Edits to a minibinder against an Orientia COQ10 START domain protein

The target is the coenzyme Q-binding protein COQ10 START domain-containing protein from Orientia.

Target sequence: MLFFNKAKILPYSAKHLYQLVLDIESYPQFIPYCSAAEIVKKNHELIVADLTVKFGLCYDKYRSLVMPQCNGKDYSIIVKSTEGPILYLSNIWKFQSHEQNTLVTLDLKFTLKSIILEKILKLVADDVACKTMTAFENRAKKIYGKTF

Starting minibinder sequence: QPSSSSEEEAEPLKKFLEALLRKAESGEIKEEFNEEDIEELRKLIKSLDDDDDRERVFEEVFALLFFFGFSPDESSQ

Modelled complex:
């Protein structure tokens, strides 16, 4: 089991950032190499989503279980996957309000079937988390109109 | 400049893995990669040169890395 954590303060409300991460069907518009996103099932406790990753002629589909949570002014989203080369993957988003800003935390936990792939991913995990955070920050700027 | 061959699609991933191999062999990332890991990495890179193996390895490795948000085209930054 490998762990990675990234945190950043963003000048948007916790609710807006939480809603942006939950807008899964929009991911193909701004997540690199995401060519499709489909909501398979949805209720107030669980979203089952299929994401298609495509590069040239190669593609793969990943099913994620997405569990949104609200507790007062704070929001979280738990994302899990166990398909394909993944034995276990858990992403936990947290959005903690601080006046006009929000502390966004991304916790990544994973175990892969391939030891060499897991070691490669461990070396790039920080870059991956940074790029994920940047993609959502750029999307927030476009949607909510904040400059910075 | 052709943009649709499977060999051209594998090139960014192969360049990334070759750069990683050079760091592992030089000892720059010695704590992360032992000698067995270096040999596995060499085998993975060689598999991308073989037409029969390339498509299987590319689909597995590439899709996994992109699922975590890694982009071979941006790895040079």
């Amino acid at each position: 089991m490998l762990f990675f954590n990234k945190a950043k303060i963003l000048p948007y409300s916790a609710k807006h950032l939480y809603q942006l991460v939950l807008d899964i069907e929009s991911y193909p518009q701004f997540i690199p190499y995401c060519s499709a996103a489909e909501i398979v099932k949805k209720n107030h406790e669980l979203i089952v989503a299929d994401l298609t990753v495509k590069f040239g002629l190669c593609y793969d589909k990943y099913r994620s279980l997405v569990m949104p949570q609200c507790n007062g002014k704070d929001y979280s989203i738990i994302v899990k996957s166990t398909e394909g080369p993944i034995l276990y993957l858990s992403n936990i988003w947290k959005f903690q309000s601080h006046e006009q800003n929000t502390l966004v935390t991304l916790d990544l936990k994973f175990t892969l079937k391939s030891i060499i792939l897991e070691k490669i991913l461990k070396l790039v995990a920080d870059d991956v988390a940074c790029k994920t955070m940047t993609a959502f920050e750029n999307r927030a700027k476009k949607i909510y109109g904040k400059t910075f | 400049q052709p943009s649709s061959s499977s060999e051209e699609e594998a090139e960014p991933l192969k360049k990334f893995l070759e750069a990683l191999l050079r760091k592992a062999e030089s000892g720059e990332i010695k704590e992360e990669f032992n000698e067995e890991d270096i040999e596995e990495l060499r085998k993975l890179i060689k598999s991308l040169d073989d037409d029969d193996d390339r498509e299987r390895v590319f689909e597995e490795v590439f899709a996994l890395l992109f699922f975590f948000g890694f982009s071979p085209d941006e790895s040079s930054q």

All structures and effects on binding described here are computed, not measured.

A first look at L44N+G69R predicts a large loss of binding. In the starting design, the initial parent, L44 grazes target I120 and G69 grazes target V128 and K131. The variant cannot be placed reliably on the target, so its contacts cannot show which edit is responsible.

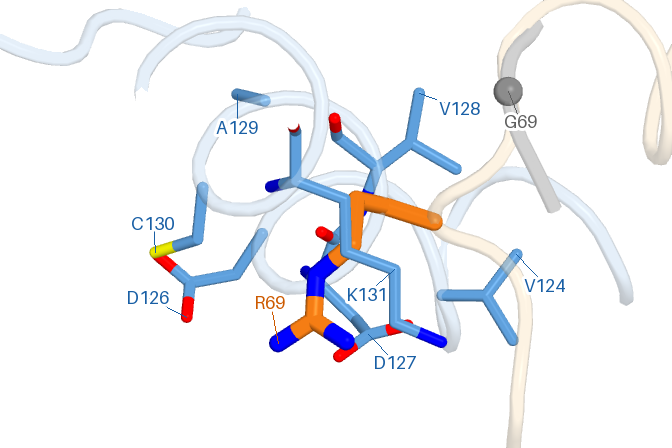
G69R is overlaid on the parent's pose near target V128 and K131, with the old side chain gray, the new one orange and target residues blue. Only one of the repeated predictions is pictured each time, with dashes for its possible hydrogen bonds; some don't hold up in repeat predictions, and the text doesn't count them.

With E32A+F70Y, predicted affinity holds steady, and the parent is kept. Binder A32 gives up the salt bridge to target K122 but still touches L123, while the ring at binder position 70 moves from target V124 to V128. The salt bridge appears dispensable, unless other changes compensate.

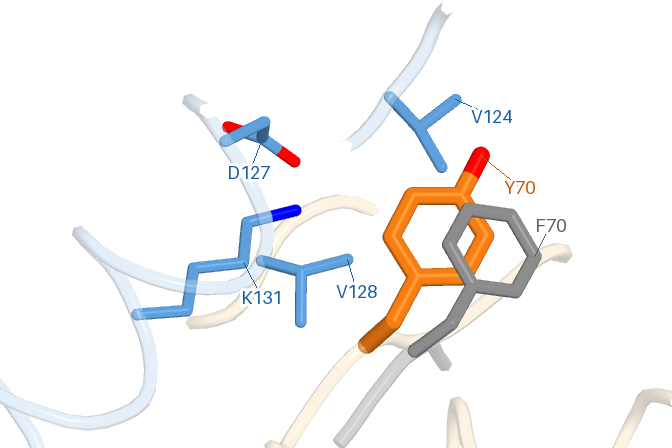
F70Y is shown with target V124 and V128.

The binder with F66L should bind more tightly than the parent, and it becomes the new parent. Leucine at this helix 4 position meets the same target residues as phenylalanine: Y33, V53 and F55. Binder L64, L65 and P72 gain contacts with target Y62, L121 and Y33, respectively, although binder F67 leaves target L89. The smaller side chain may let the helix settle better.

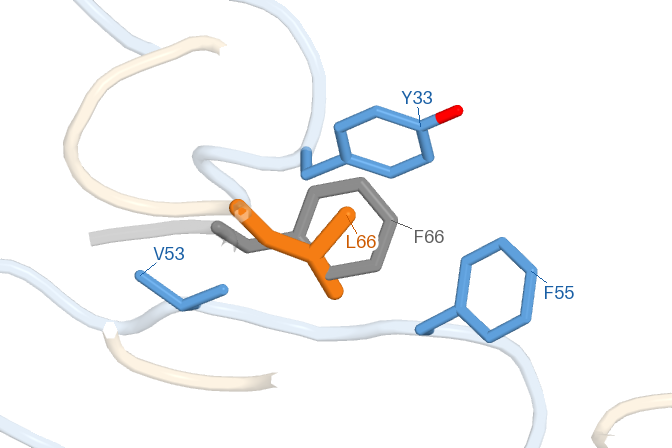
F66L is shown with target Y33, V53 and F55.

Here E9D+A63P lowers predicted binding. In helix 1, binder D9 keeps target G56 but loses the hydrogen bond to the L57 backbone. The pose changes, binder position 63 moves from target D60 and Y62 to P85 and I86, and binder L64 loses a backbone hydrogen bond to target Y62. Neither edit is retained.

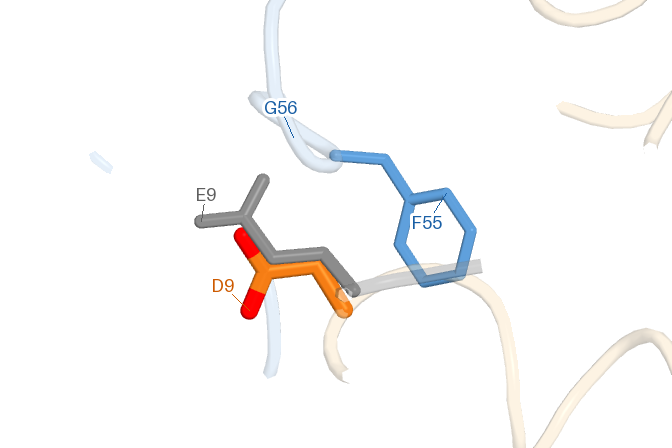
E9D is shown near target F55 and G56, with the parent overlaid on the new pose.

Variant F58L+L64Y is modelled as a weaker binder and is dropped. In helix 4, L58 loses touch with target C58, and Y64 lies against target L121 and V128, away from the leucine's site among Y62, P85, I86 and L112. Tyrosine may be too bulky there, though either edit could drive the accompanying change of pose.

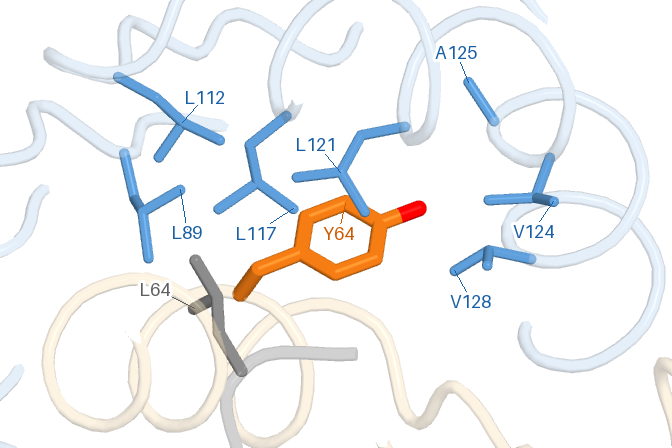
L64Y is shown with target L112, L121 and V128.

Introducing F70P is expected to lower binding, so the parent stands. F70, in the loop after binder helix 4, rests on target V124, whereas the variant has no dependable pose. Proline removes the aromatic ring and restricts the backbone, and either could matter.

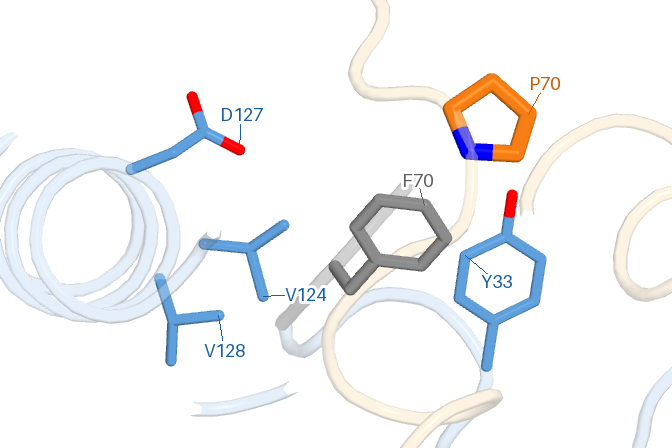
F70P is overlaid on the parent's pose near target Y33, V124 and V128.

A check of L41M+L66H predicts weaker binding, and both edits are discarded. M41 in binder helix 3 makes fuller contact with target I120, but H66 only brushes target V53 and loses Y33 and F55. The binder moves, separating its L64 from target Y62. Polar histidine plausibly suits this hydrophobic patch poorly, although its effect is not isolated.

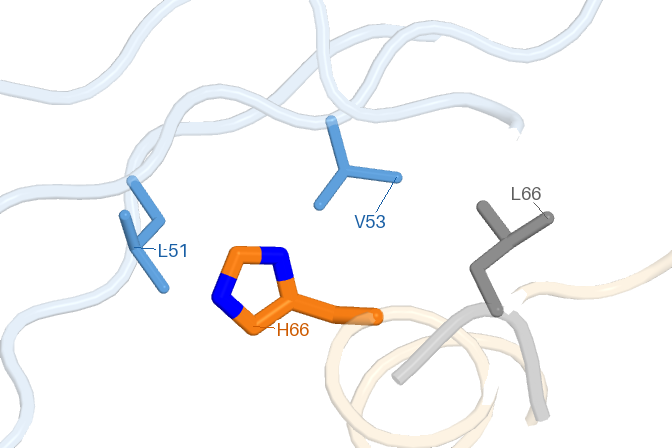
L66H is shown near target L51 and V53, with the parent overlaid on the new pose.

When the binder is modified by E31D+L41A, its computed affinity stays about level, and the parent remains. Binder position 31 makes no lasting contact in either form, and A41 only skims target I116 and I120. In the altered pose, helix 1 trades contacts, with F16 leaving target I120 and gaining F55, so gains may offset losses.

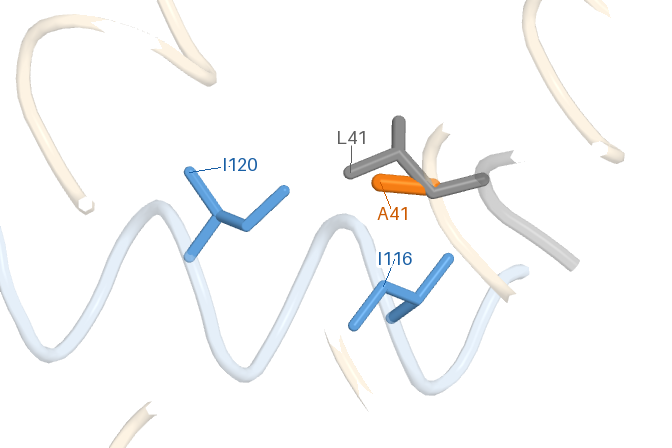
L41A is shown with target I116 and I120.

The binder with A63P alone should bind less tightly than the parent, which is kept. Binder position 63 again leaves target D60 and Y62, this time for P85, I86 and L112. Binder L64 loses its packing and hydrogen bond with target Y62, which may account for the decline.

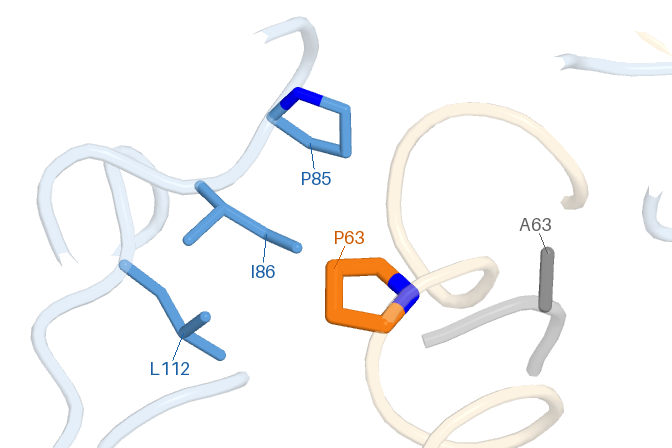
A63P is shown near target P85, I86 and L112, with the parent overlaid on the new pose.

Here E31I+L44M reduces predicted binding and is set aside. Binder I31 stays clear of the target, while position 44 in helix 3 switches from target I116 to L117. As the binder repositions, its E9 and F16 lose contacts. Similar losses are tolerated with E31D+L41A, so they do not fully explain the result.

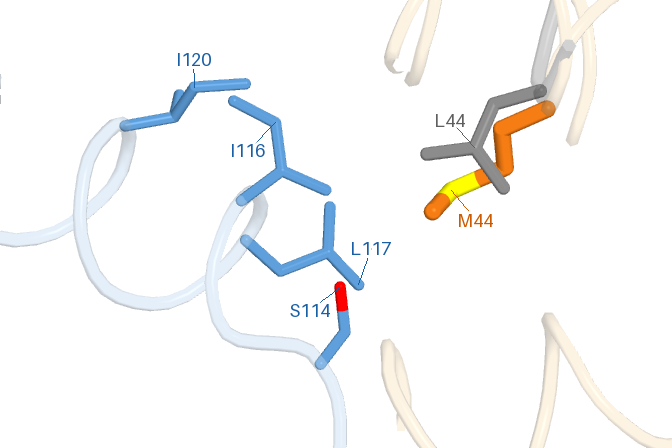
L44M is shown with target I116, L117 and I120.

Variant F58L behaves as a poorer binder in the prediction, leaving the parent unchanged. The smaller side chain no longer holds target C58, and the pose alters. Binder V61 comes away from target L117 and binder L64 from target Y62, suggesting a disturbance along helix 4.

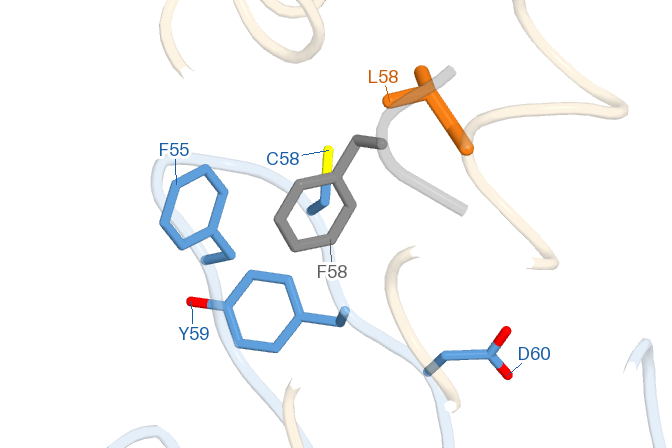
F58L is shown with target F55, C58, Y59 and D60.

Introducing P12F+F58I is predicted to weaken binding, and neither edit is kept. In the parent, P12 in helix 1 sits against target F55 and F58 against target C58. Neither replacement finds a stable partner, and binder E9 slips off target G56, so reduced packing on this stretch is a likely cause.

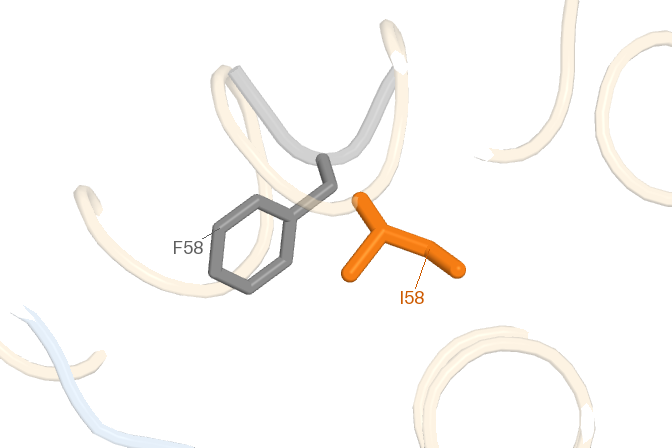
F58I is shown with the parent overlaid on the new pose and no target residue near enough to draw.

A pass over N34S+L65K indicates a drop in modelled binding, and the pair is rejected. Binder loop position 34 loses only a glancing contact with target K119. Binder position 65 abandons target I120 and L121 for F55 and a salt bridge with D60, in a new pose that parts binder L64 from target Y62. The charge pair apparently does not repay the lost hydrophobic packing.

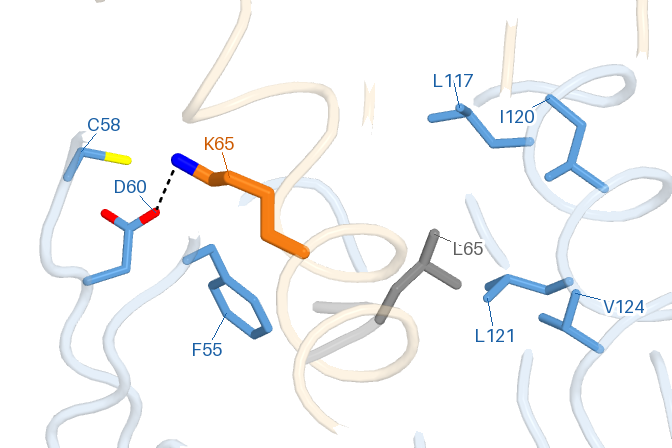
L65K is shown with target F55, D60, I120 and L121.

With L66W+F70M, predicted affinity falls, and the parent stays. Binder W66 keeps target Y33 and V53 and exchanges F55 for L51 and Y62, while binder M70 adds target V128 to V124. However, binder E9 and L64 lose their hydrogen bonds to target L57 and Y62. The bulky indole may unseat the helix, but the edits are not separated.

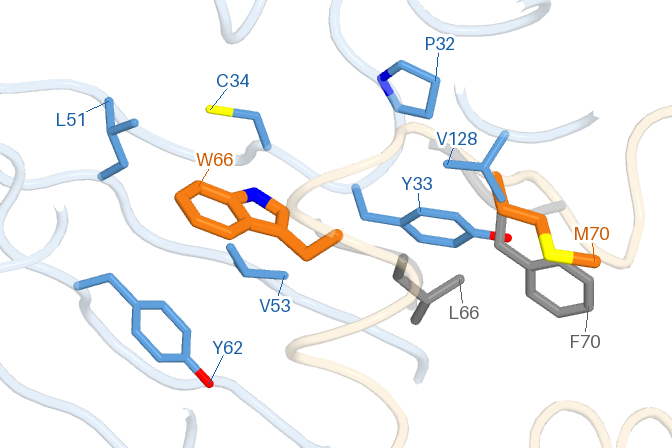
L66W+F70M is shown with target Y33, L51, V53, Y62 and V128.

The binder with F58L+A63P should bind more tightly than the parent, and both edits are carried forward. Each is unfavorable alone in the same background, so the gain depends on the combination. Binder L58 now holds target C58, P63 lies on target Y59 and D60, and L64 keeps its hydrogen bond to target Y62. Binder F68 trades target L108 for I86. Together the edits seem to preserve a helix placement that either one disrupts.

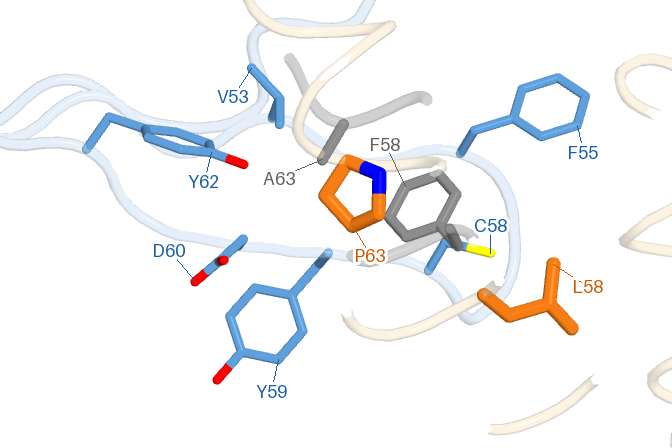
F58L+A63P is shown with target C58, Y59, D60 and Y62.

Here F16L sharply lowers predicted binding and is not adopted. F16 in binder helix 1 spans target I120 and V124, whereas leucine holds neither. The binder shifts, its P63 moves to target P85 and I86, and its L64 loses the hydrogen bond to target Y62. The ring's reach appears to help anchor the pose.

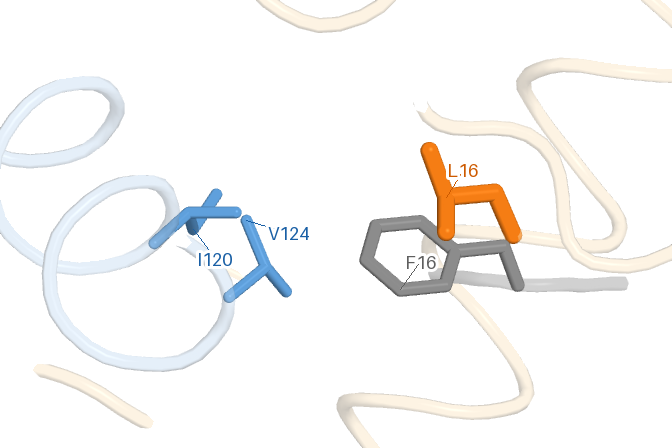
F16L is shown with target I120 and V124.

Variant L20E is modelled as a far weaker binder and is discarded. L20, a turn along binder helix 1 from F16, rests on target I120, and glutamate loses that contact. Binder F68 also loses target I86 and L112. A charge is probably costly beside this nonpolar surface and might also disturb the binder's own packing.

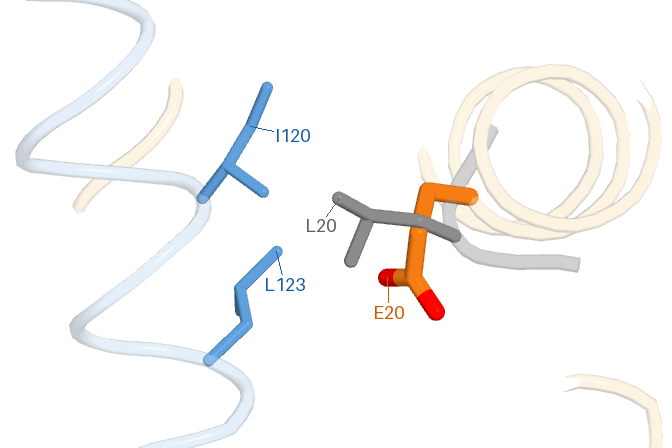
L20E is shown with target I120 and L123.

Introducing E9D+F62L is expected to raise binding, and both edits are kept. Binder D9 stays on target G56 and forms a hydrogen bond to the L57 backbone that the parent lacks. In helix 4, L62 keeps target F55 but releases C58, while binder L66 gains target K54. Neither edit can be credited alone.

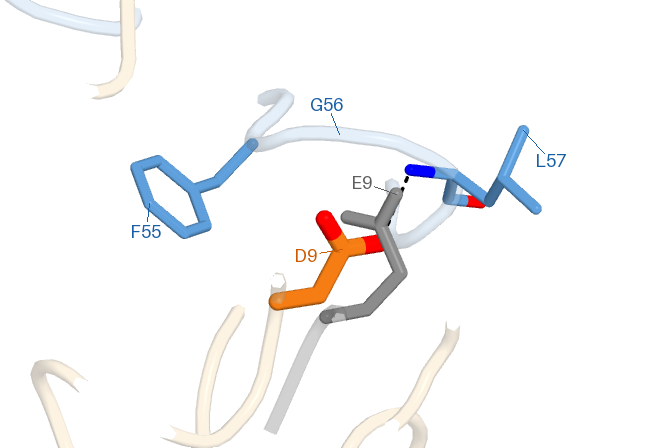
E9D is shown with target F55, G56 and L57.

The best design overall is E9D+F58L+F62L+A63P+F66L, which has a confidently modelled interface and is predicted to bind far better than the start.

Final sequence: QPSSSSEEDAEPLKKFLEALLRKAESGEIKEEFNEEDIEELRKLIKSLDDDDDRERVLEEVLPLLLFFGFSPDESSQ

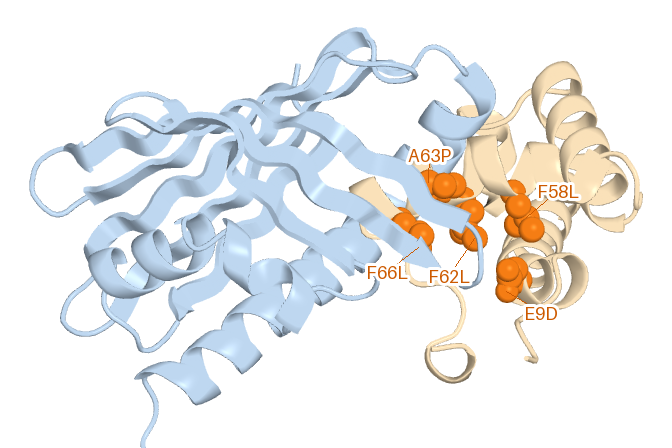
The final complex is shown with the target pale blue, the binder pale orange and side chains that differ from the start as orange spheres.

The predictions favor a largely hydrophobic interface centered on binder helix 4. Leucine at position 66 suits target Y33, V53 and F55 better than phenylalanine. Binder L64 packs against target Y62, P85 and I86, and its backbone hydrogen bond to Y62 is missing from many designs predicted to be weaker. Binder L65 covers target L121, while the unedited F67 and F68 reach target I86 and L89. Binder L58 and P63 are favored together but not singly, and D9 and L62 are supported as a pair.

In helix 1, the predictions favor aromatic F16 and nonpolar L20 against target I120, and strongly disfavor shrinking the first to leucine or making the second acidic. They also disfavor proline at binder position 70 and, on the less certain evidence of paired edits, tyrosine at 64, lysine at 65, histidine or tryptophan at 66, and asparagine at 44 combined with arginine at 69.